Designing a minibinder for a MarR family regulator

The target, a DNA-binding MarR family transcriptional regulator from Actinomycetes: MTAINTRKRRDSEAMDVECGQGFEMLEPDEQDTWDALAYLLIRLPAVLDARMQRDAGISHFEFMVLATLIRSPERTRRMSEVADLIASSLTRLSNAAGRLEGKGWITRRPDPADGRYTLAELTSEGAGKVIEAAPAYTDEVRRSVFSPLTKGQQKQAGEISRRILSVIDPDGACAQGRLPSLPAHTAE

The starting binder, 67 residues long: SPEIIRLIKVLQALDQQINFLERRRERNRRRGGGDDDETDEISRILQRLASAYDRAESELSRAVAQA

Here is the predicted structure of the unmutated complex.
């Protein structure tokens, strides 16, 4: 996220970079865009987490775990698959799952098809928590992300995100359209 | 903000440590040592690192919300 002075690299520091101890610098317009994007990637998750903790009493991460399960078949999914869908280490997921299990919102059990895997299942209480918490999440996403954008910009933001993710995660959940989503409200 | 930058660096360091130890634990399990004392100790360290990660993330959320 830190910008390095690319103009000085061209004029005064070329020898140091040519010695192979420096880094290739972004062009000025690339740097400007990257600074904005990199800062957004820090601020937006933190804003969502602050809102979720304030209004729902759970972290953004915990909400994403529960939301992933509510959209899974039988509200059940392998822990490794949940970790992949939310772009988390299995260790971080397992630690959060312990807290969520302690609240009665999920259960975990060996997968009967292959005992090397652990299934996580959303309980009725956990489903209730997702439904109760979802309005706060949706409201913050609309306020922070969509309200300052035109409809055309909203479409482009989706396209830009998918193009970048196709390089970063070509075979992952995002590339296959399996991003975690809020509980469906369109069934009405 | 110096506090936000510090917390980002803490989160990055914790993530690197978690990834390193997860790979080490997986190598141990593949060699048939999944129940040995080293693998158990790695698992305990990973739990502490994950908890530290969550605390630092919550601190970052507060710092960003107050800025």
């Amino acid at each position: 996220m830190t910008a390095i002075n690319t103009r000085k690299r061209r004029d005064s520091e070329a020898m140091d970079v040519e010695c192979g101890q420096g880094f290739e610098m972004l062009e000025p317009d690339e740097q400007d865009t990257w600074d904005a994007l990199a800062y957004l990637l820090i601020r937006l998750p933190a804003v969502l987490d602050a809102r979720m903790q304030r209004d729902a009493g759970i972290s953004h991460f915990e909400f994403m775990v529960l939301a992933t399960l509510i959209r899974s078949p039988e509200r059940t999914r392998r822990m490794s698959e949940v970790a992949d869908l939310i772009a988390s280490s299995l260790t971080r997921l397992s630690n959060a799952a312990g807290r969520l299990e302690g609240k009665g919102w999920i259960t975990r059990r060996p997968d009967p098809a292959d005992g090397r895997y652990t299934l996580a299942e959303l309980t009725s209480e956990g489903a209730g928590k997702v439904i109760e918490a979802a309005p706060a999440y949706t409201d913050e996403v609309r306020r922070s992300v969509f309200s300052p954008l035109t409809k055309g910009q909203q479409k482009q933001a989706g396209e830009i995100s998918r193009r970048i993710l196709s390089v970063i995660d070509p075979d992952g959940a995002c590339a296959q359209g399996r991003l975690p989503s809020l509980p469906a409200h369109t069934a009405e | 903000s110096p506090e936000i930058i510090r917390l980002i660096k803490v989160l990055q360091a914790l993530d690197q440590q978690i990834n390193f130890l997860e790979r080490r634990r997986e190598r141990n399990r593949r060699r048939g040592g999944g129940d040995d004392d080293e693998t158990d100790e790695i698992s305990r360290i990973l739990q502490r690192l994950a908890s530290a990660y969550d605390r630092a993330e919550s601190e970052l959320s507060r710092a960003v919300a107050q800025a």

The binder lays two helices across a largely helical site. On one side, the target's nonpolar I42 and A46 sit beside its charged R43 and D49, and binder I8, S61 and V64 meet this patch. On the other, the target's T91 is surrounded by binder I18, E22, L46 and A50, while its R92, N95 and R99 offer salt bridges and hydrogen bonds.

All structures and binding effects here are computed rather than measured. Each step makes one or more changes to the binder and is compared with the reference, the best design so far, which is initially the starting binder.

Step 1. Does N28L damage the interface with the target?

Result: No, predicted binding holds. Position 28 in helix 1 makes no lasting contact with the target as either asparagine or leucine, so the added nonpolar surface probably has nothing to pack against. The change is not kept.

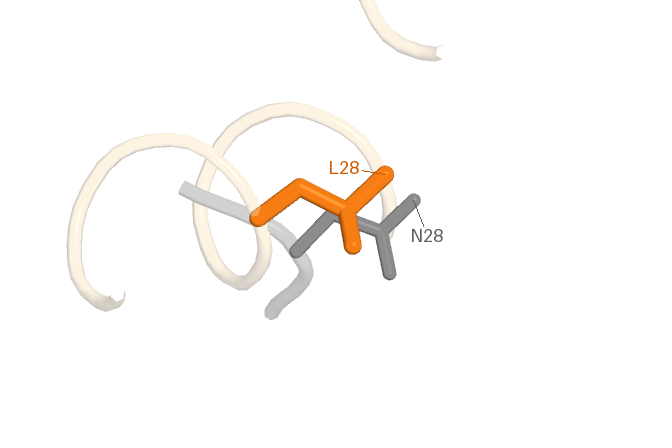
N28L, with the old side chain in gray and the new in orange; target residues, blue in these close-ups, are too distant to appear here. Throughout, dashed lines are the polar contacts of just the one model drawn; some don't hold up in repeat predictions, and the text doesn't count them.

Step 2. Is binding preserved in the variant with S51N and S58D?

Result: Yes, it is predicted to be essentially preserved. In helix 2, N51 keeps the serine's hydrogen bond to target N95. S58 only grazes target D49 and Q53, whereas D58 hydrogen bonds to Q53 but puts a negative charge near D49. Elsewhere, binder Q47, L60 and V64 gain contacts, while A50 loses target T91 and D54 loses its salt bridge to target R92. Gains and losses may cancel, and the reference stays.

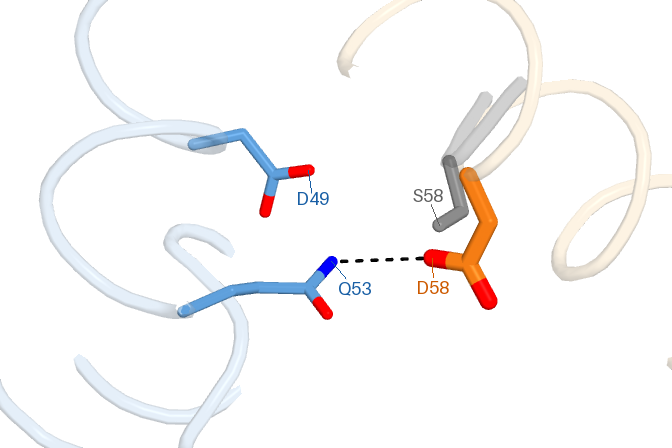
S58D beside target D49 and Q53.

Step 3. Suppose I8K and D54E are swapped in. Is that an upgrade?

Result: No, it is a large predicted downgrade, and the binder can no longer be placed reliably on the target. In the reference, I8 in helix 1 rests against target I42, and D54 in helix 2 forms salt bridges with target R92 and R99. Lysine brings charge to a nonpolar contact, and glutamate keeps the acid but extends its reach. Either could be responsible, and both are dropped.

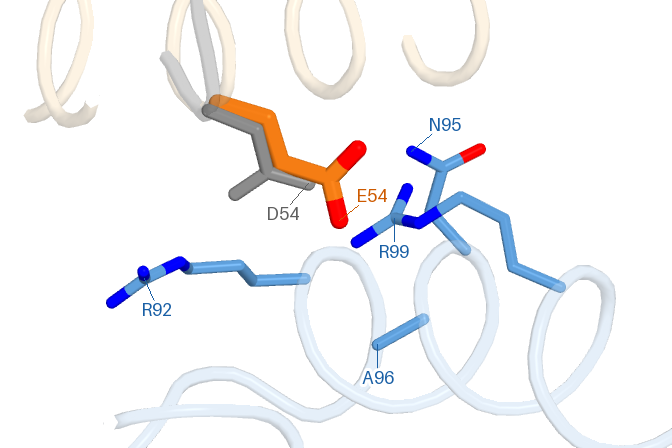
D54E, laid onto the reference's pose, with target R92, N95, A96 and R99.

Step 4. Is there any binding benefit from I18G with V64E?

Result: None. The pair is a severe predicted liability, leaving no dependable bound arrangement. Glycine removes the helix 1 side chain that touches target T91 and may loosen the helix. Glutamate puts a charge where V64, in helix 2, lies against target R43 and A46. Their effects cannot be separated, and neither is kept.

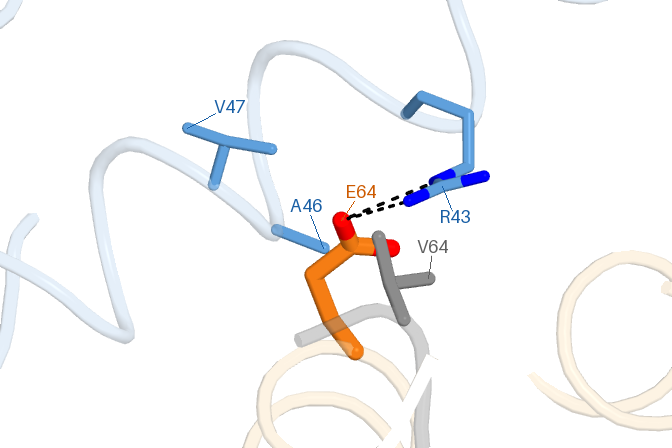
V64E with target R43, A46 and V47.

Step 5. Does S51N on its own harm the interface?

Result: No, binding is expected to hold. Asparagine, like serine, hydrogen bonds to target N95. Neighboring binder A50 loses its contact with target T91 at no evident cost. The reference is unchanged.

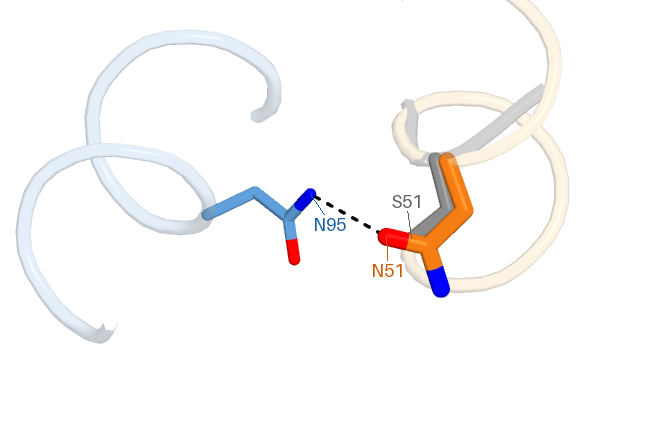
S51N next to target N95.

Step 6. Does binding survive L46F together with Q47V?

Result: No, predicted binding is greatly reduced, and the binder's position becomes uncertain. In the reference's helix 2, L46 packs against target T91 and Q47 brushes target N95. A rigid aromatic ring may not fit the leucine's space, and valine favors a helix less than glutamine does. This step cannot apportion the loss, and both changes are discarded.

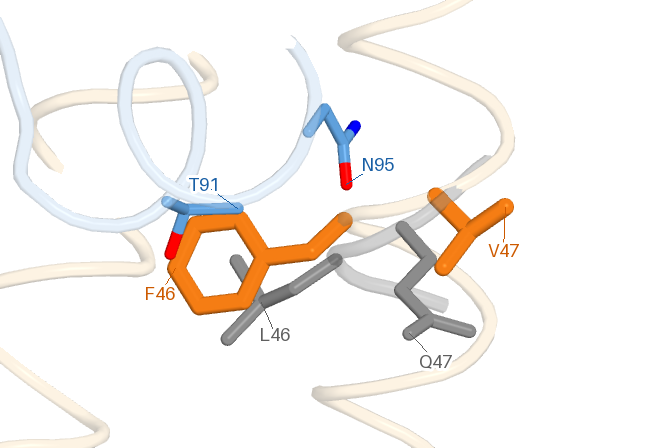
L46F and Q47V with target T91 and N95.

Step 7. Would swapping in S51D be an upgrade?

Result: No, the prediction is more of a wash. Aspartate keeps the hydrogen bond to target N95, and binder A50 again loses target T91. Serine, asparagine and aspartate fare alike, suggesting that a small polar side chain is enough here. The reference retains S51.

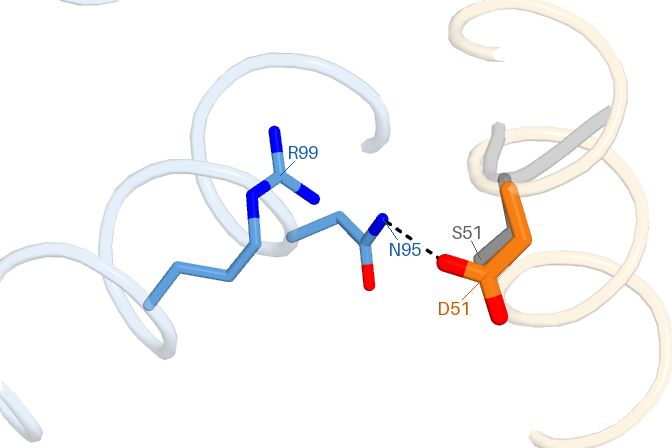
S51D with target N95 and R99.

Step 8. Does binding gain anything from A50T with Y53W?

Result: No, the pair is a major computed liability and yields no trustworthy complex. In the reference's helix 2, A50 sits against target T91 and N95, and Y53 lies against target R92. Both replacements are larger, so crowding is plausible at either position. Neither is carried forward.

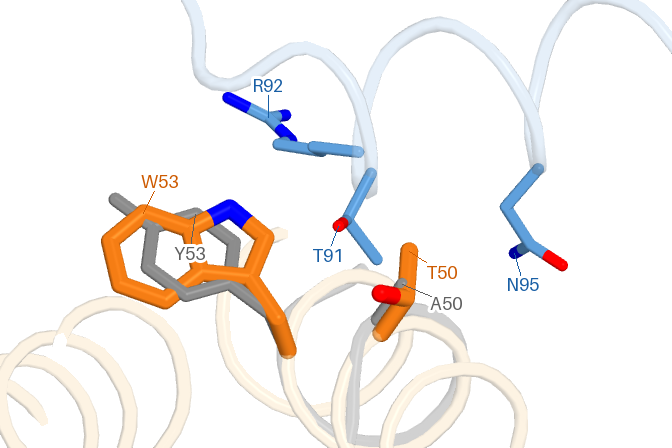
A50T and Y53W, laid onto the reference's pose, with target T91, R92 and N95.

Step 9. Is the interface damaged by S58T?

Result: No, modelled binding stays about level. Threonine forms a hydrogen bond to target Q53, which serine only skims. The bond brings no clear advantage, perhaps because water serves these polar groups equally well. The change is not adopted.

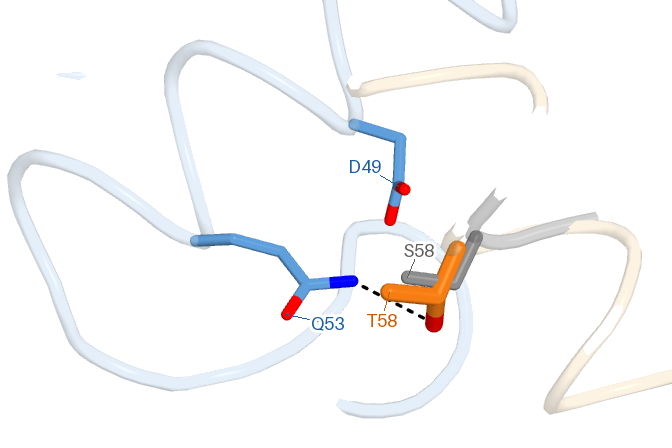
S58T near target D49 and Q53.

Step 10. Is binding preserved in the I8H variant?

Result: Preserved and greatly improved, according to the prediction. Histidine packs against target I42, as isoleucine does, and new contacts appear elsewhere: binder I4 with target R43, binder I5 with target Y39, and binder L60 with target A46. The flat, more polar ring may let both helices settle better on this patch. The I8H variant becomes the reference.

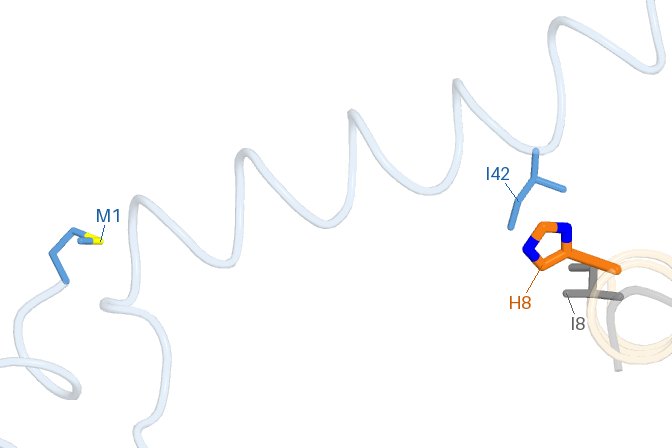
I8H with target M1 and I42.

Step 11. Suppose I5G and I18E are introduced. Is that an upgrade?

Result: No, it is a steep predicted downgrade, with no reliable placement of the binder. Both positions are in helix 1. Glycine removes the side chain resting on target Y39, while glutamate adds charge where I18 lightly touches target S89 and T91. Lost packing, a weaker helix or a poorly accommodated charge could each contribute. The reference stands.

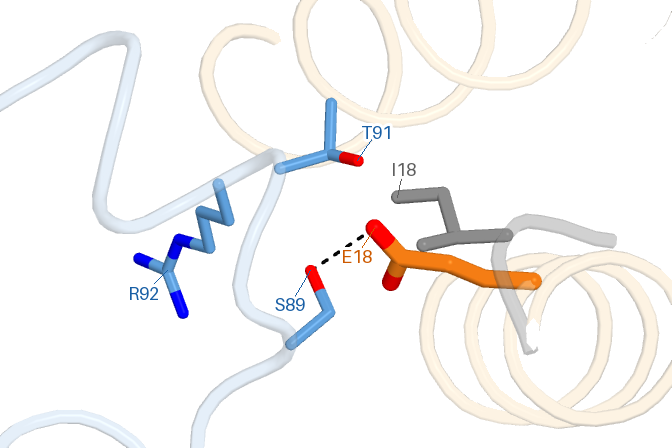
I18E with target S89, T91 and R92.

Step 12. Any binding benefit from N19R?

Result: No predicted benefit, and no harm. N19 in helix 1 scarcely reaches target S89, whereas the longer arginine packs against it and hydrogen bonds to the backbone of target A87. Meanwhile, binder I5 and L46 lose their contacts with target Y39 and T91 respectively, which may offset the gain. N19 stays.

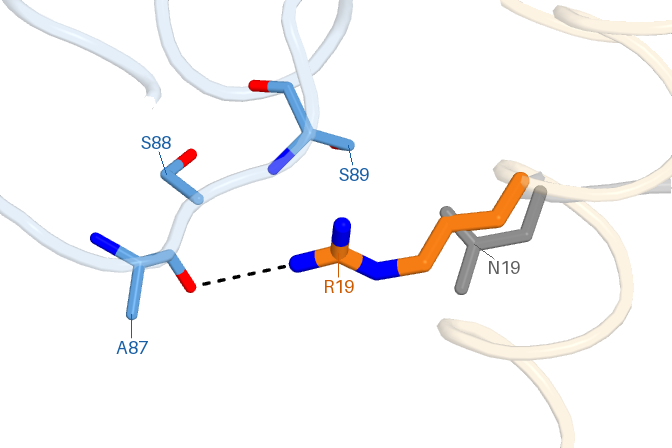
N19R alongside target A87, S88 and S89.

Step 13. Does S58T damage the interface now that the binder carries H8?

Result: No, binding is again predicted to hold. This time threonine only grazes target Q53, with no hydrogen bond. The similar outcome with and without that bond suggests that it matters little. The reference keeps S58.

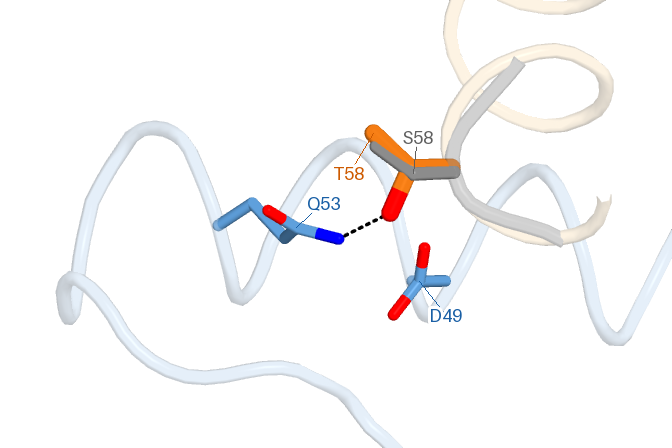
S58T with target D49 and Q53.

Step 14. Is binding maintained with E22Q?

Result: No, predicted binding is sharply reduced. E22 in helix 1 hydrogen bonds to both the side chain and the backbone of target T91. Glutamine packs against T91 and keeps the side-chain bond, but loses the backbone bond. A carboxylate has two oxygens to accept hydrogen bonds and an amide only one, so the lost acceptor or its charge probably explains the drop. E22 is retained.

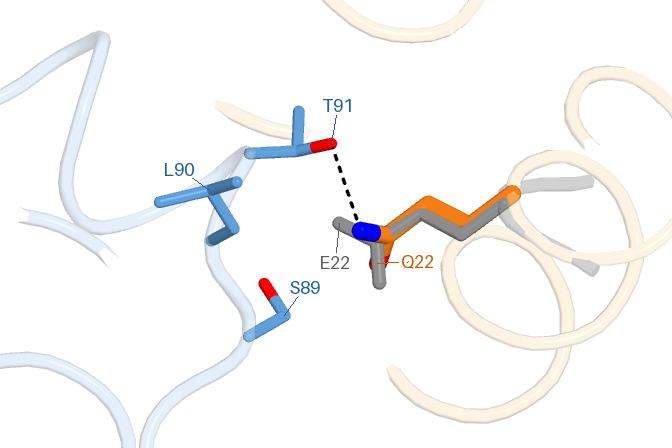
E22Q with target S89, L90 and T91.

Step 15. Would S1V together with S61K be an upgrade?

Result: No, the computed outcome is a large downgrade, without a credible bound position. S1, at the binder's tip, hardly meets target Y39. S61 in helix 2 hydrogen bonds to target D49 and fits against D49 and the target's A50. Lysine might seem a good partner for that aspartate, but could be too long for the space. That remains an inference, since S1V comes with it. Neither is kept.

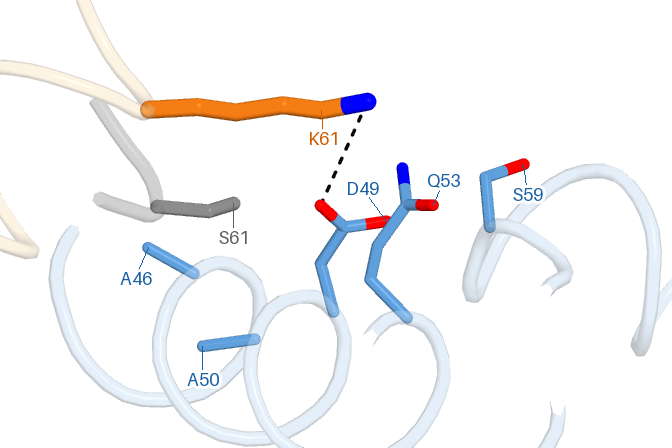
S61K with target A46, D49, A50, Q53 and S59.

Step 16. Is there a benefit from combining H8T and S58D?

Result: None. It is a heavy predicted liability. T8 still touches target I42, and D58 again hydrogen bonds to target Q53 while approaching the like-charged D49. Because S58D is tolerated in step 2, losing the histidine ring is the likelier cause, although the backgrounds differ and neither change is isolated. The reference is unchanged.

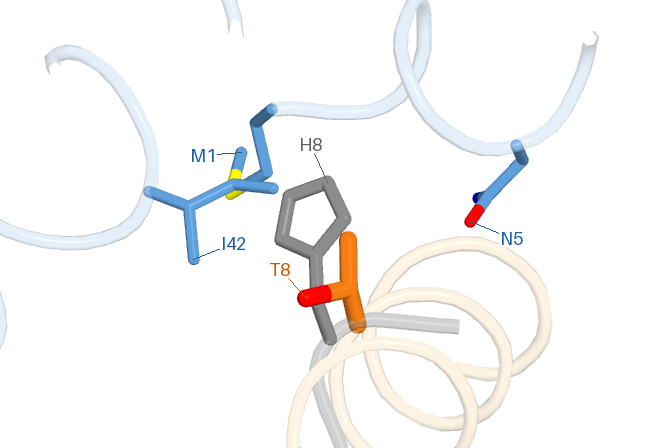
H8T with target M1, N5 and I42.

Step 17. Does L46Y damage the interface?

Result: Yes, binding is predicted to suffer badly, and no well-defined complex emerges. Tyrosine replaces the leucine resting on target T91, with no other change to share the blame. Together with the phenylalanine variant in step 6, this suggests that an aromatic ring is too bulky here. L46 stays.

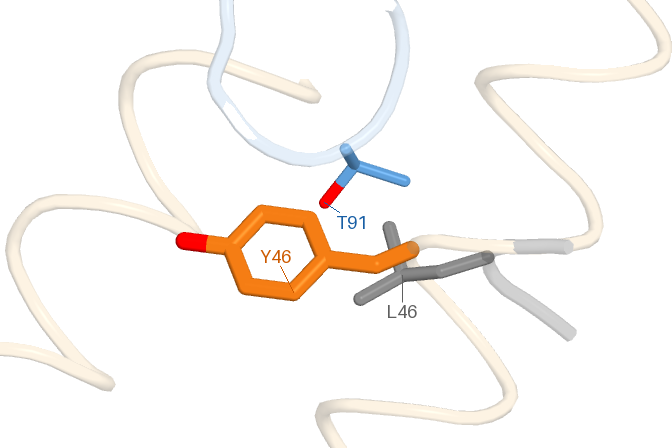
L46Y beside target T91.

Step 18. Is binding preserved in the variant with Q47P and A67S?

Result: Yes, predicted binding is preserved and improved. At the binder's C-terminus, A67 only brushes target R43, while serine's hydroxyl hydrogen bonds to it. In helix 2, Q47 lightly touches target N95, and P47 lightly touches both T91 and N95. Binder I4 and V64 lose contact with target R43, and binder D54 loses a hydrogen bond to target N95. The new terminal bond may help, and proline, usually disruptive in a helix, may adjust its angle, but neither can be credited alone. Both enter the reference.

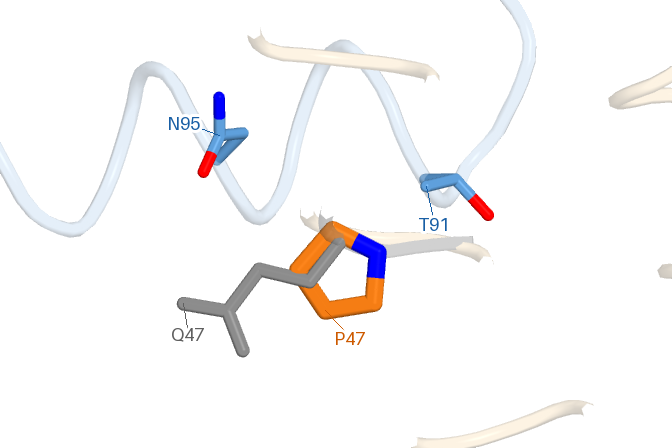
Q47P with target T91 and N95.

The best design overall carries I8H, Q47P and A67S. It is predicted to bind far better than the starting binder, with a confidently modelled interface.

Its sequence: SPEIIRLHKVLQALDQQINFLERRRERNRRRGGGDDDETDEISRILPRLASAYDRAESELSRAVAQS

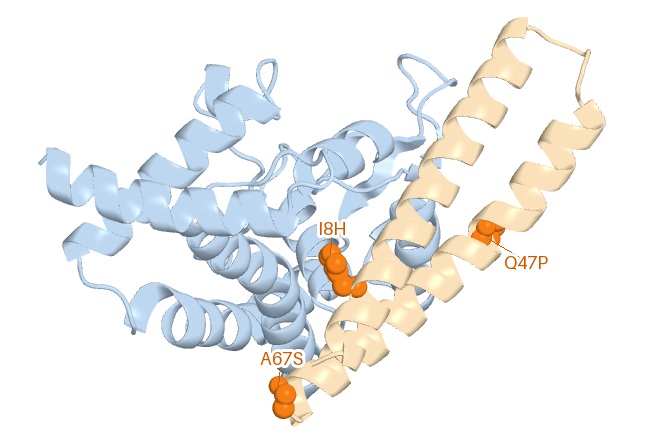
The final complex, with the target in pale blue, the binder in pale orange and the side chains that differ from the start as orange spheres.

What does this target want from a binder? Around the target's T91, the predictions favor glutamate at binder position 22, which in the best design hydrogen bonds to the threonine's hydroxyl and to the backbone of target L90 and T91. Binder L46 and the small A50 supply the packing nearby. The target's R92 pairs with the acidic binder residues D54 and E57 and lies against Y53, while D54 also reaches target R99. A small polar residue at binder position 51 serves target N95.

On the other patch, the predictions favor histidine at binder position 8 against target I42. Nonpolar binder I5, L60 and V64 cover target Y39, A46 and V47, and the compact S61 hydrogen bonds to target D49. Binder P47 and S67 are favored as a pair, with the serine reaching target R43.

The clearest things to avoid in the binder are glutamine at 22 and tyrosine at 46. Paired changes also counsel caution about extra bulk at 50, 53, 54 and 61, threonine or lysine at 8, and replacing the nonpolar residues at 5, 18 and 64. Added hydrogen bonds at 19 and 58 bring no predicted gain, so a new contact is best judged by what happens to the whole interface.